How does a small protein grip a surface where greasy side chains sit among positive charges? This site on the flagellar protein FliJ from Paracoccaceae poses that problem. A helix carries phenylalanine, valine and leucine between arginines, then trails into a lysine-bearing tail near the start of the chain.

The target sequence: MKDERLARLRQMAEMVLETRSAELARATARRDALREQLTALDRLPPAGADLAASQSWFAFEQWASARRAEINLNLAAREAERLGQLQETRRAFGRSQVLGRLKKV

The starting design, a 73-residue minibinder: MKKKKKKVKIIIEYDEETEELIIRVKIKDGKKKTEKIIAELDTSKNPWLLDPEWLKEIAEEIKEIIEEELEDE

Predicted complex (target, then binder):
């Protein structure tokens, strides 16, 4: 009699969990893409470089430093989004677990 | 309108030894009392299940589900 309602709630909880998990995966991918950009800026100064090569390296490093600052600001925003999605995914997971194990009274 | 009230309480307990969250229901119908474990959750890999605000929310939802189940009887 009431079994249809609980089954529907369980099904809805699974659908919400799948949605939140997909959103978390996308937020994680956006965060990871920025980490890859940050890593791509890490270069060693040329060994044994003459004056011109050293000056070129310093110009690159000045540009890279500004770019890192920009990427780090974006990274902080994407991490805040990811943490919010993680919290939502955890709540959806817990609800799905409870409803899946809920025993008849 | 029929005013038949069964009192439903949701009790959530944590067992530190087993790392399990135990959800019980107590139903009071006049002088008749029923108490039953209705869910057991392993928290060892999901410690966020111990978040008090989430536990309060899920307890309220469970209570609503059980109250509706009892109304259909």
């Amino acid at each position: 009699m009431k079994d249809e309602r609980l089954a529907r709630l369980r099904q809805m909880a699974e659908m919400v969990l799948e949605t939140r998990s997909a959103e978390l995966a996308r937020a994680t991918a956006r965060r990871d893409a920025l980490r890859e950009q940050l890593t791509a800026l890490d270069r060693l100064p040329p060994a044994g470089a003459d004056l011109a090569a050293s000056q070129s390296w310093f110009a690159f490093e000045q540009w890279a430093s500004a770019r890192r600052a920009e990427i780090n600001l974006n990274l902080a925003a994407r991490e805040a989004e990811r943490l919010g999605q993680l919290q939502e995914t955890r709540r959806a997971f817990g609800r799905s677990q409870v409803l899946g194990r809920l025993k008849k009274v | 309108m029929k005013k038949k009230k069964k009192k439903v309480k949701i009790i959530i307990e944590y067992d530190e030894e087993t790392e399990e969250l135990i959800i019980r229901v107590k139903i009071k119908d006049g002088k008749k009392k029923t108490e039953k474990i209705i869910a057991e959750l392993d928290t060892s890999k999901n410690p966020w299940l111990l978040d008090p605000e989430w536990l309060k929310e899920i307890a309220e939802e469970i209570k609503e589900i059980i109250e509706e189940e009892l109304e259909d009887e």

All structures and outcomes here come from computation, and none from measurement. The binder meets FliJ mainly through its third strand, a loop and a helix. Each variant is made from the running best and compared with it.

The first variant is W54F/I62V. In the binder's helix, Trp54 rests against target Arg91, Gly94 and Val98, and Ile62 also touches Val98. Do these replacements affect binding?

Prediction: They seem to, and binding improves. Phe54 covers target Gly94, while Val62 meets Leu102. Smaller hydrophobic side chains may let the helices settle together, though neither replacement is tested alone. Both carry forward.

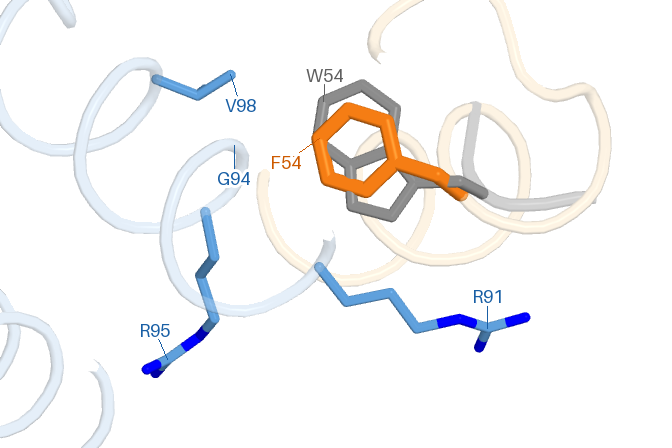
W54F beside target Arg91, Gly94, Arg95 and Val98, with the old side chain gray, the new one orange and target residues blue. Here and below, any dashes link polar atoms that lie close in one sampled model; the description keeps to bonds found in a majority of the models.

Binder Ile38, on the strand, touches target Leu102 and pairs backbones with Lys103. On the helix, Glu61 forms a salt bridge with target Arg95, Glu69 grazes the tail and Asp72 touches Lys2. How should I38V/E61F/E69M/D72E rank?

Prediction: Above the running best, so all four stay. Val38 keeps the backbone hydrogen bond, Phe61 lies across target Arg95, Val98 and Leu99, Met69 reaches Leu102, and Glu72 pairs with Arg5. Binder Glu40 also gains a salt bridge to Lys103. Broader hydrophobic coverage plausibly helps, but the credit belongs to the group.

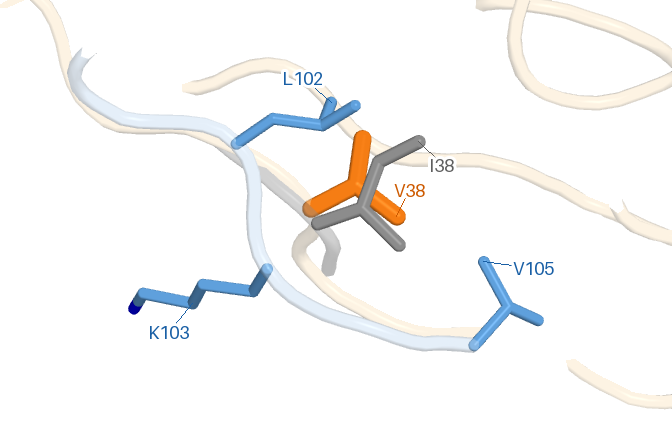
I38V beside target Leu102, Lys103 and Val105.

Asp51, in the binder's loop, makes no lasting contact with FliJ. What verdict would you give D51E?

Prediction: Neutral, with binding about flat. Glu51 keeps the charge and likewise finds no partner, which probably explains the indifference. Asp51 stays.

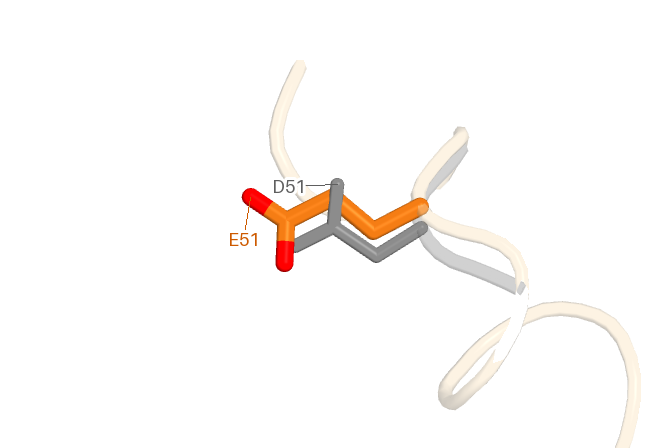
D51E, with no target residue close enough to draw.

Binder Leu49, in the same loop, only brushes target Phe93 and Gly94. What is the expected outcome of L49M?

Prediction: Probably improved binding. Met49 settles against Phe93, perhaps because its flexible, unbranched chain can follow the ring. Nearby, binder Phe54 trades target Gln87 and Arg90 for Gly94, and binder Ile58 gains Gly94 and Val98. Met49 joins the running best.

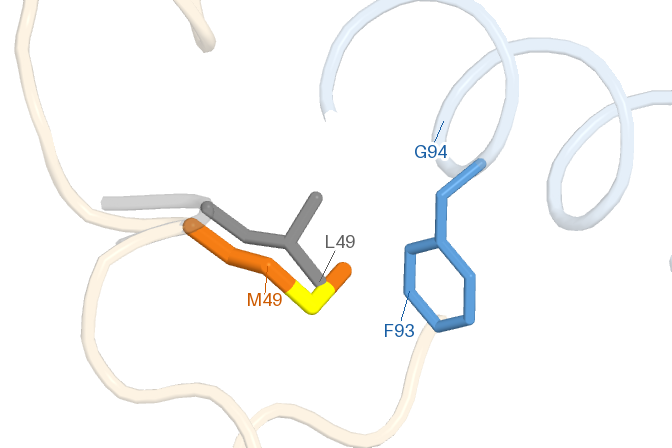
L49M beside target Phe93 and Gly94.

Binder Trp48 leans from the loop onto target Arg90 and Phe93, while helix residues Ile58, Phe61 and Val62 surround target Val98. Does W48Y/I58L/F61L/V62L affect binding?

Prediction: It seems to, and binding weakens sharply. The binder shifts: Tyr48 hydrogen-bonds to target Gln87, Leu58 moves to Leu102, Leu61 meets Arg5, and Leu62 has no steady partner. The loop also lets go of Phe93. These replacements all preserve broad chemical character, which suggests that shape matters too. None is kept.

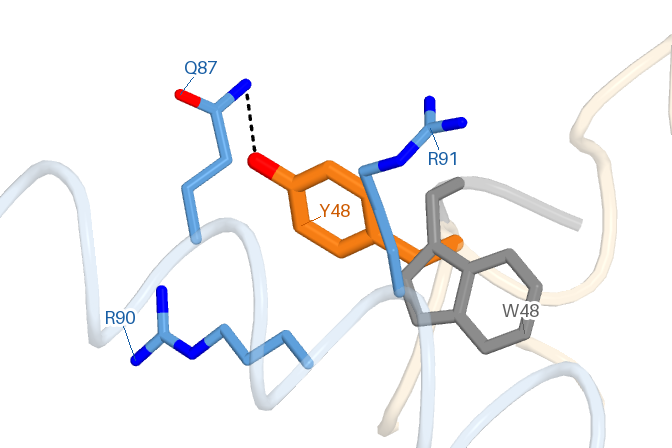
W48Y near target Gln87, Arg90 and Arg91, with the old binder laid onto the new pose.

In the binder's helix, Phe54 and Ile58 both cover target Gly94, and Ile58 also touches Val98. Where should F54Y/I58D rank?

Prediction: Level with the running best, which stands. Tyr54 turns to target Arg90, and Asp58 keeps the isoleucine's partners. A carboxylate against a nonpolar surface is usually costly, and the contacts do not explain why it is tolerated here.

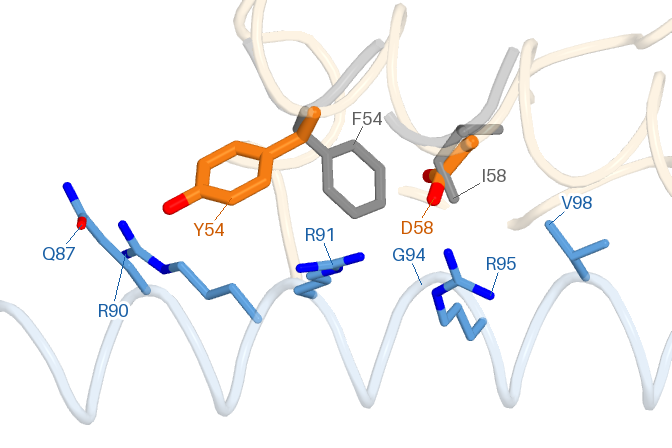
F54Y/I58D near target Arg90, Gly94 and Val98.

On the binder's strand, Ala39 skims target Arg101, and Leu41 lies against Gln97, Val98 and Arg101. On its helix, Met69 touches target Met1 and Leu102, and Glu72 now hydrogen-bonds to the backbone of Met1 and Lys2. What is your verdict on A39D/L41W/M69F/E72G?

Prediction: Strongly unfavourable, with binding well down. In a shifted pose, Asp39 pairs with target Lys103, Trp41 reaches Gly94, Phe69 moves to Arg5 and Leu9, and Gly72 loses contact. The hydrogen bonds to the backbone of target Lys103 and Lys104 disappear, which may outweigh the new contacts. The variant is dropped.

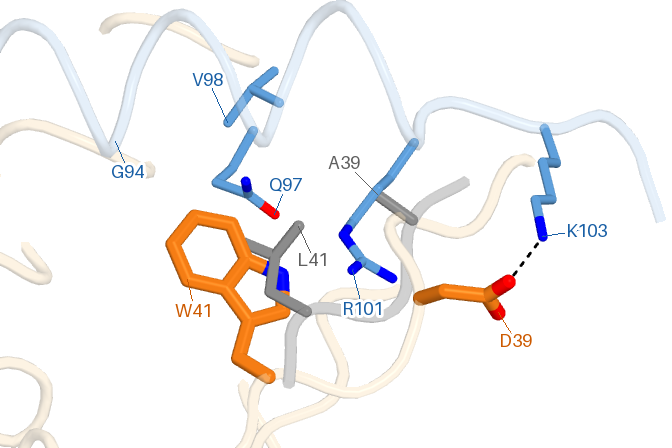
A39D/L41W among target Gly94, Gln97, Val98, Arg101 and Lys103.

The next variant changes only binder Ala39, with its glancing contact to target Arg101. What should we expect from A39W?

Prediction: Probably much diminished binding. Trp39 touches target Val98, Arg101 and Leu102 and hydrogen-bonds to the Val98 backbone. However, binder Lys36 and Val38 lose their bonds to the tail's backbone. The bulky indole likely crowds the tail away from the strand, so a residue can gain contacts at its neighbours' expense. Ala39 stays.

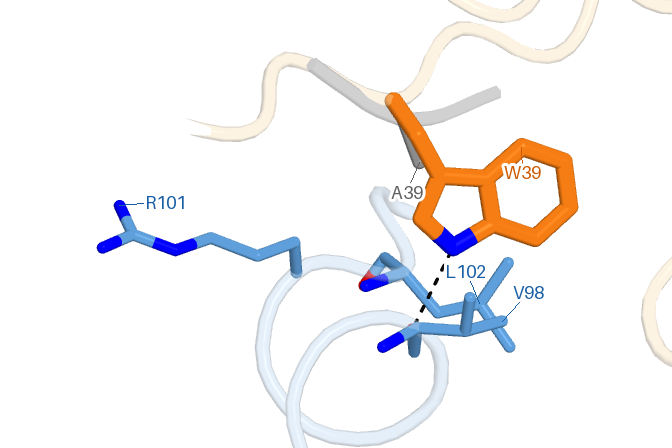
A39W beside target Val98, Arg101 and Leu102.

Val62, in the binder's helix, currently rests on target Val98. Does trimming it with V62A affect binding?

Prediction: Apparently so, and binding weakens. Ala62 still touches Val98, but the strand loses its hydrogen bonds to the tail's backbone and its salt bridge to target Lys103. Valine's extra bulk may support the packing that positions the tail. Val62 is retained.

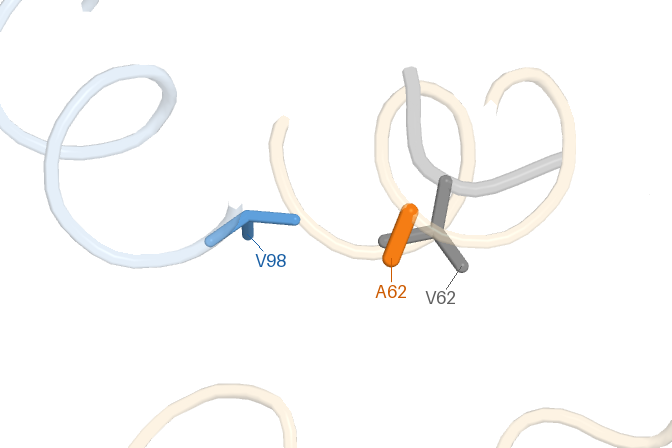
V62A beside target Val98.

Binder Glu40 pairs with target Lys103, while Leu41, Met49 and Met69 cover target residues including Val98, Phe93 and Leu102, respectively. How should E40D/L41E/M49K/M69Y rank?

Prediction: Far below the running best, and it is discarded. No reliable bound arrangement emerges, so there are no new contacts to read. Putting charges at two hydrophobic contact positions is a plausible cause, though the four effects cannot be separated.

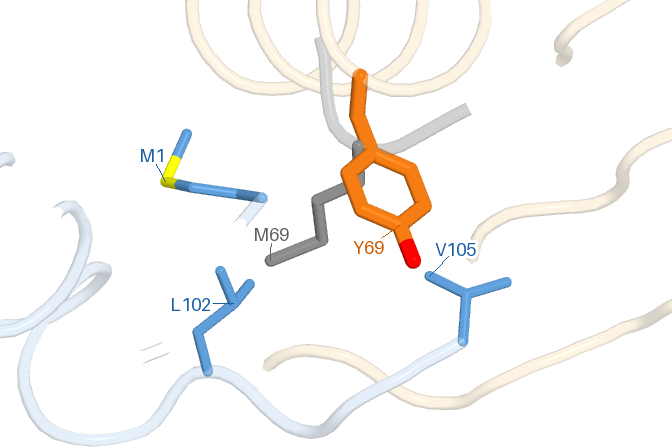
M69Y laid onto the earlier design's pose, near target Met1, Leu102 and Val105.

The binder's strand residue Glu40 and helix residue Glu68 form salt bridges with target Lys103 and Arg5, respectively. What verdict does E40Q/E68Q earn?

Prediction: Neutral, with binding essentially flat. Each glutamine hydrogen-bonds to the same partner, suggesting that a polar contact can stand in for a charge pair here. The glutamates remain.

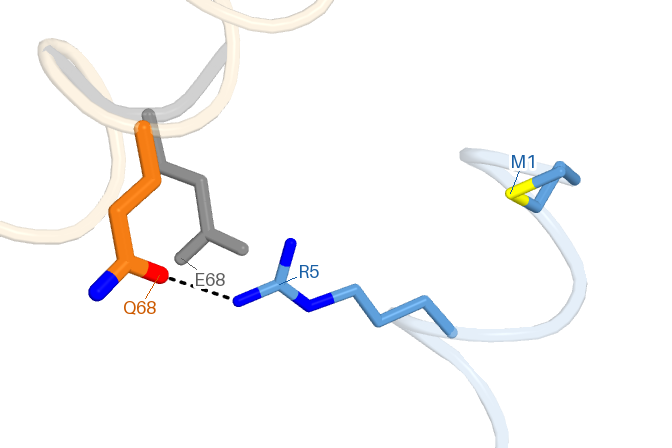
E68Q beside target Met1 and Arg5.

Back on the strand, binder Ala39 sits just within reach of target Arg101. What is the expected outcome of A39S?

Prediction: Probably unchanged binding, so Ala39 stays. Like tryptophan, serine hydrogen-bonds to the target's Val98 backbone and touches Leu102, but it leaves the bonds to the tail intact. That comparison points to size as the trouble with tryptophan.

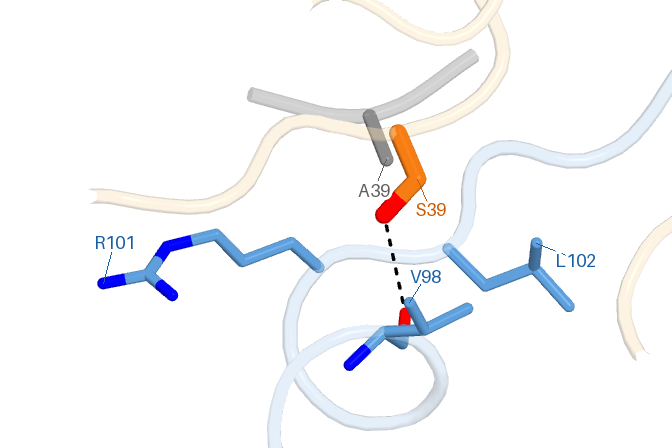
A39S beside target Val98, Arg101 and Leu102.

Along the binder's helix, Glu57 lies against target Arg91, and Glu68 touches Met1 while pairing with Arg5. Does E57Q/E68D affect binding?

Prediction: It doesn't appear to. Gln57 hydrogen-bonds to Arg91, and the shorter Asp68 keeps the salt bridge. Long, flexible arginines can probably adjust to either partner. The running best is unchanged.

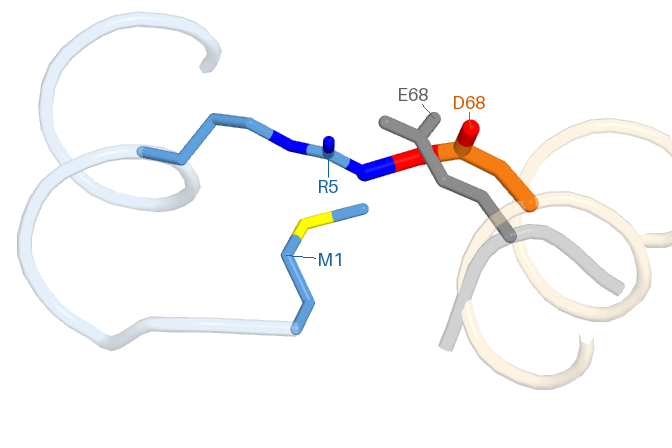
E68D beside target Met1 and Arg5.

Binder Leu41 reaches from the strand to target Gln97, Val98 and Arg101. Where does L41Q rank?

Prediction: Below the running best. Gln41 hydrogen-bonds to Arg101 but gives up Gln97 and Val98, and binder Phe61 also slips off Val98. The new bond seems a poor trade for nonpolar cover over that valine, and Leu41 is kept.

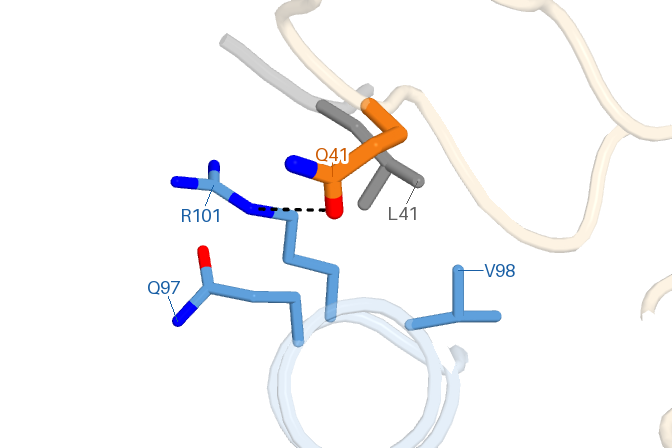
L41Q beside target Gln97, Val98 and Arg101.

On the binder's strand, Ile37 grazes target Lys103 and Glu40 pairs with it. Binder Trp48 covers target Arg90 and Phe93, while Glu72 holds the start of the target chain. What verdict would you give I37E/E40Y/W48K/E72F?

Prediction: Very unfavourable, with binding far down. The binder cannot be placed with confidence. Losing both the loop's aromatic ring and the hydrogen bonds from Glu72 could be responsible, but no single replacement can be blamed. None carries forward.

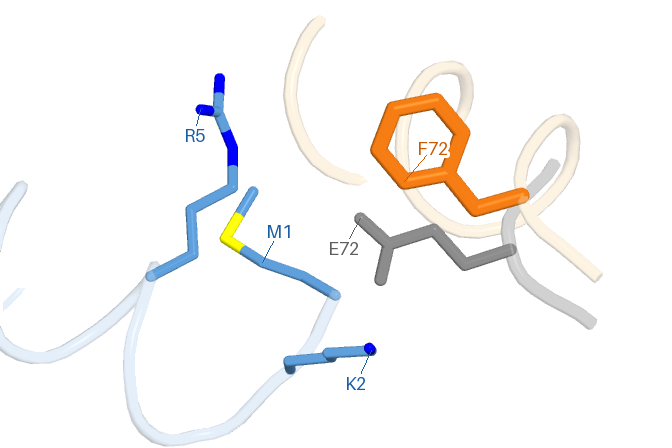
E72F laid onto the earlier design's pose, near target Met1, Lys2 and Arg5.

E40K reverses the charge of the binder strand residue that pairs with target Lys103. What outcome do you expect?

Prediction: Probably little change in binding. Lys40 loses the salt bridge and merely brushes target Arg101, while binder Val38 and Ile65 pick up Leu102. The bridge appears dispensable, perhaps because such pairs compete with water or because the added packing compensates. Glu40 stays.

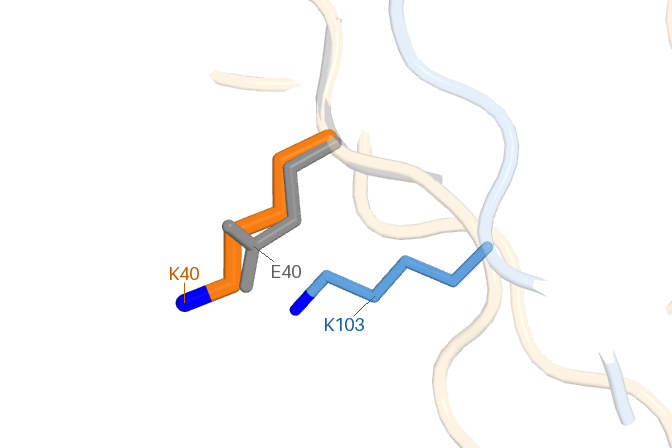
E40K beside target Lys103.

The binder's strand residues Lys36 and Val38 hydrogen-bond to the backbone of target Lys104 and Lys103, respectively. Binder Trp48 meets target Arg90 and Phe93, and Glu72 bonds to Met1 and Lys2. Does K36L/V38W/W48Y/E72M affect binding?

Prediction: It seems to, and binding weakens greatly. No trustworthy pose is found. Leucine and methionine cannot make the old side-chain hydrogen bonds, and tryptophan may crowd the tail, but these are inferences from chemistry alone. The variant is set aside.

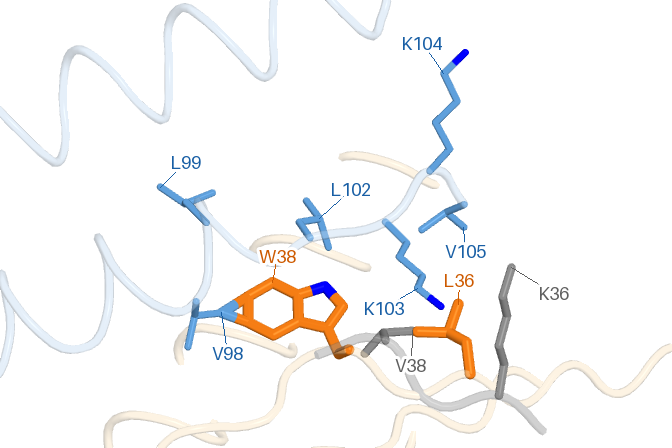
K36L/V38W near target Val98, Leu99 and the tail from Leu102 to Val105.

Ile66, in the binder's helix, touches the target's terminal Val105. How should I66V rank?

Prediction: Level with the running best. The shorter Val66 scarcely reaches Val105, but binder Met69 takes up that contact, possibly offsetting the loss. Ile66 remains.

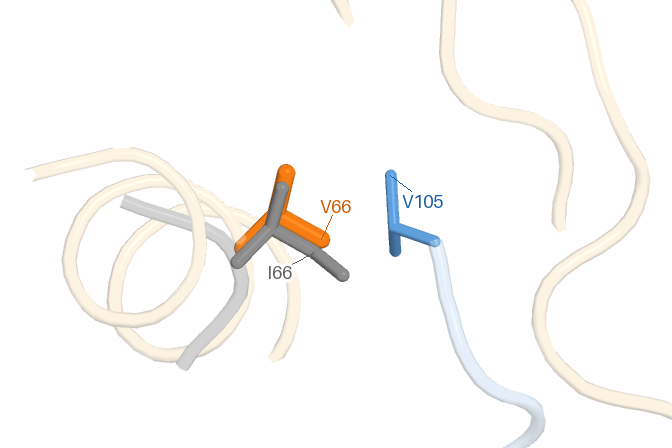
I66V beside target Val105.

The overall best design is the one reached with L49M. It carries I38V/L49M/W54F/E61F/I62V/E69M/D72E and is predicted to bind far better than the start, with a confidently modelled interface.

Its sequence: MKKKKKKVKIIIEYDEETEELIIRVKIKDGKKKTEKIVAELDTSKNPWMLDPEFLKEIAEFVKEIIEEMLEEE

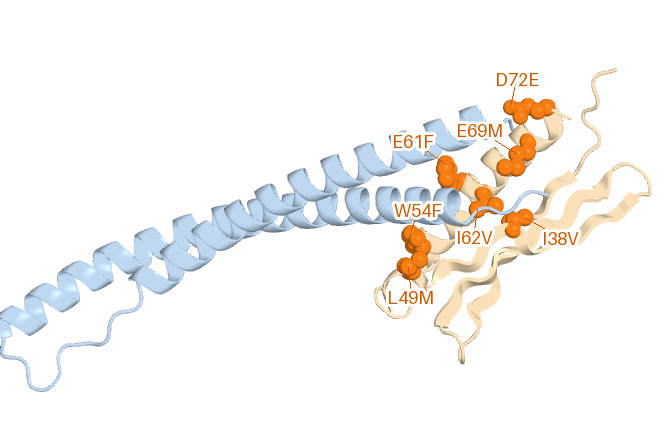
The final complex, with the target pale blue, the binder pale orange and side chains that differ from the start as orange spheres.

So what does FliJ want from a binder? The predictions favor a fitted hydrophobic surface along its helix. Binder Trp48 and Met49 cover target Phe93, and binder Phe54 lies over Gly94. Binder Leu41, Ile58, Phe61 and Val62 surround target Val98, with Met69 extending the cover to Leu102. Single replacements give the clearest support to methionine at 49, leucine at 41 and valine at 62, while the others were changed only in groups.

The predictions also favor holding the target's tail by its backbone, through binder Lys36 and Val38, with a small residue at 39. Charge looks more negotiable at binder positions 40, 57 and 68, where other polar side chains serve about as well. The things to avoid are bulk at 39, a polar residue at 41, alanine at 62 and wholesale reshaping of the hydrophobic face.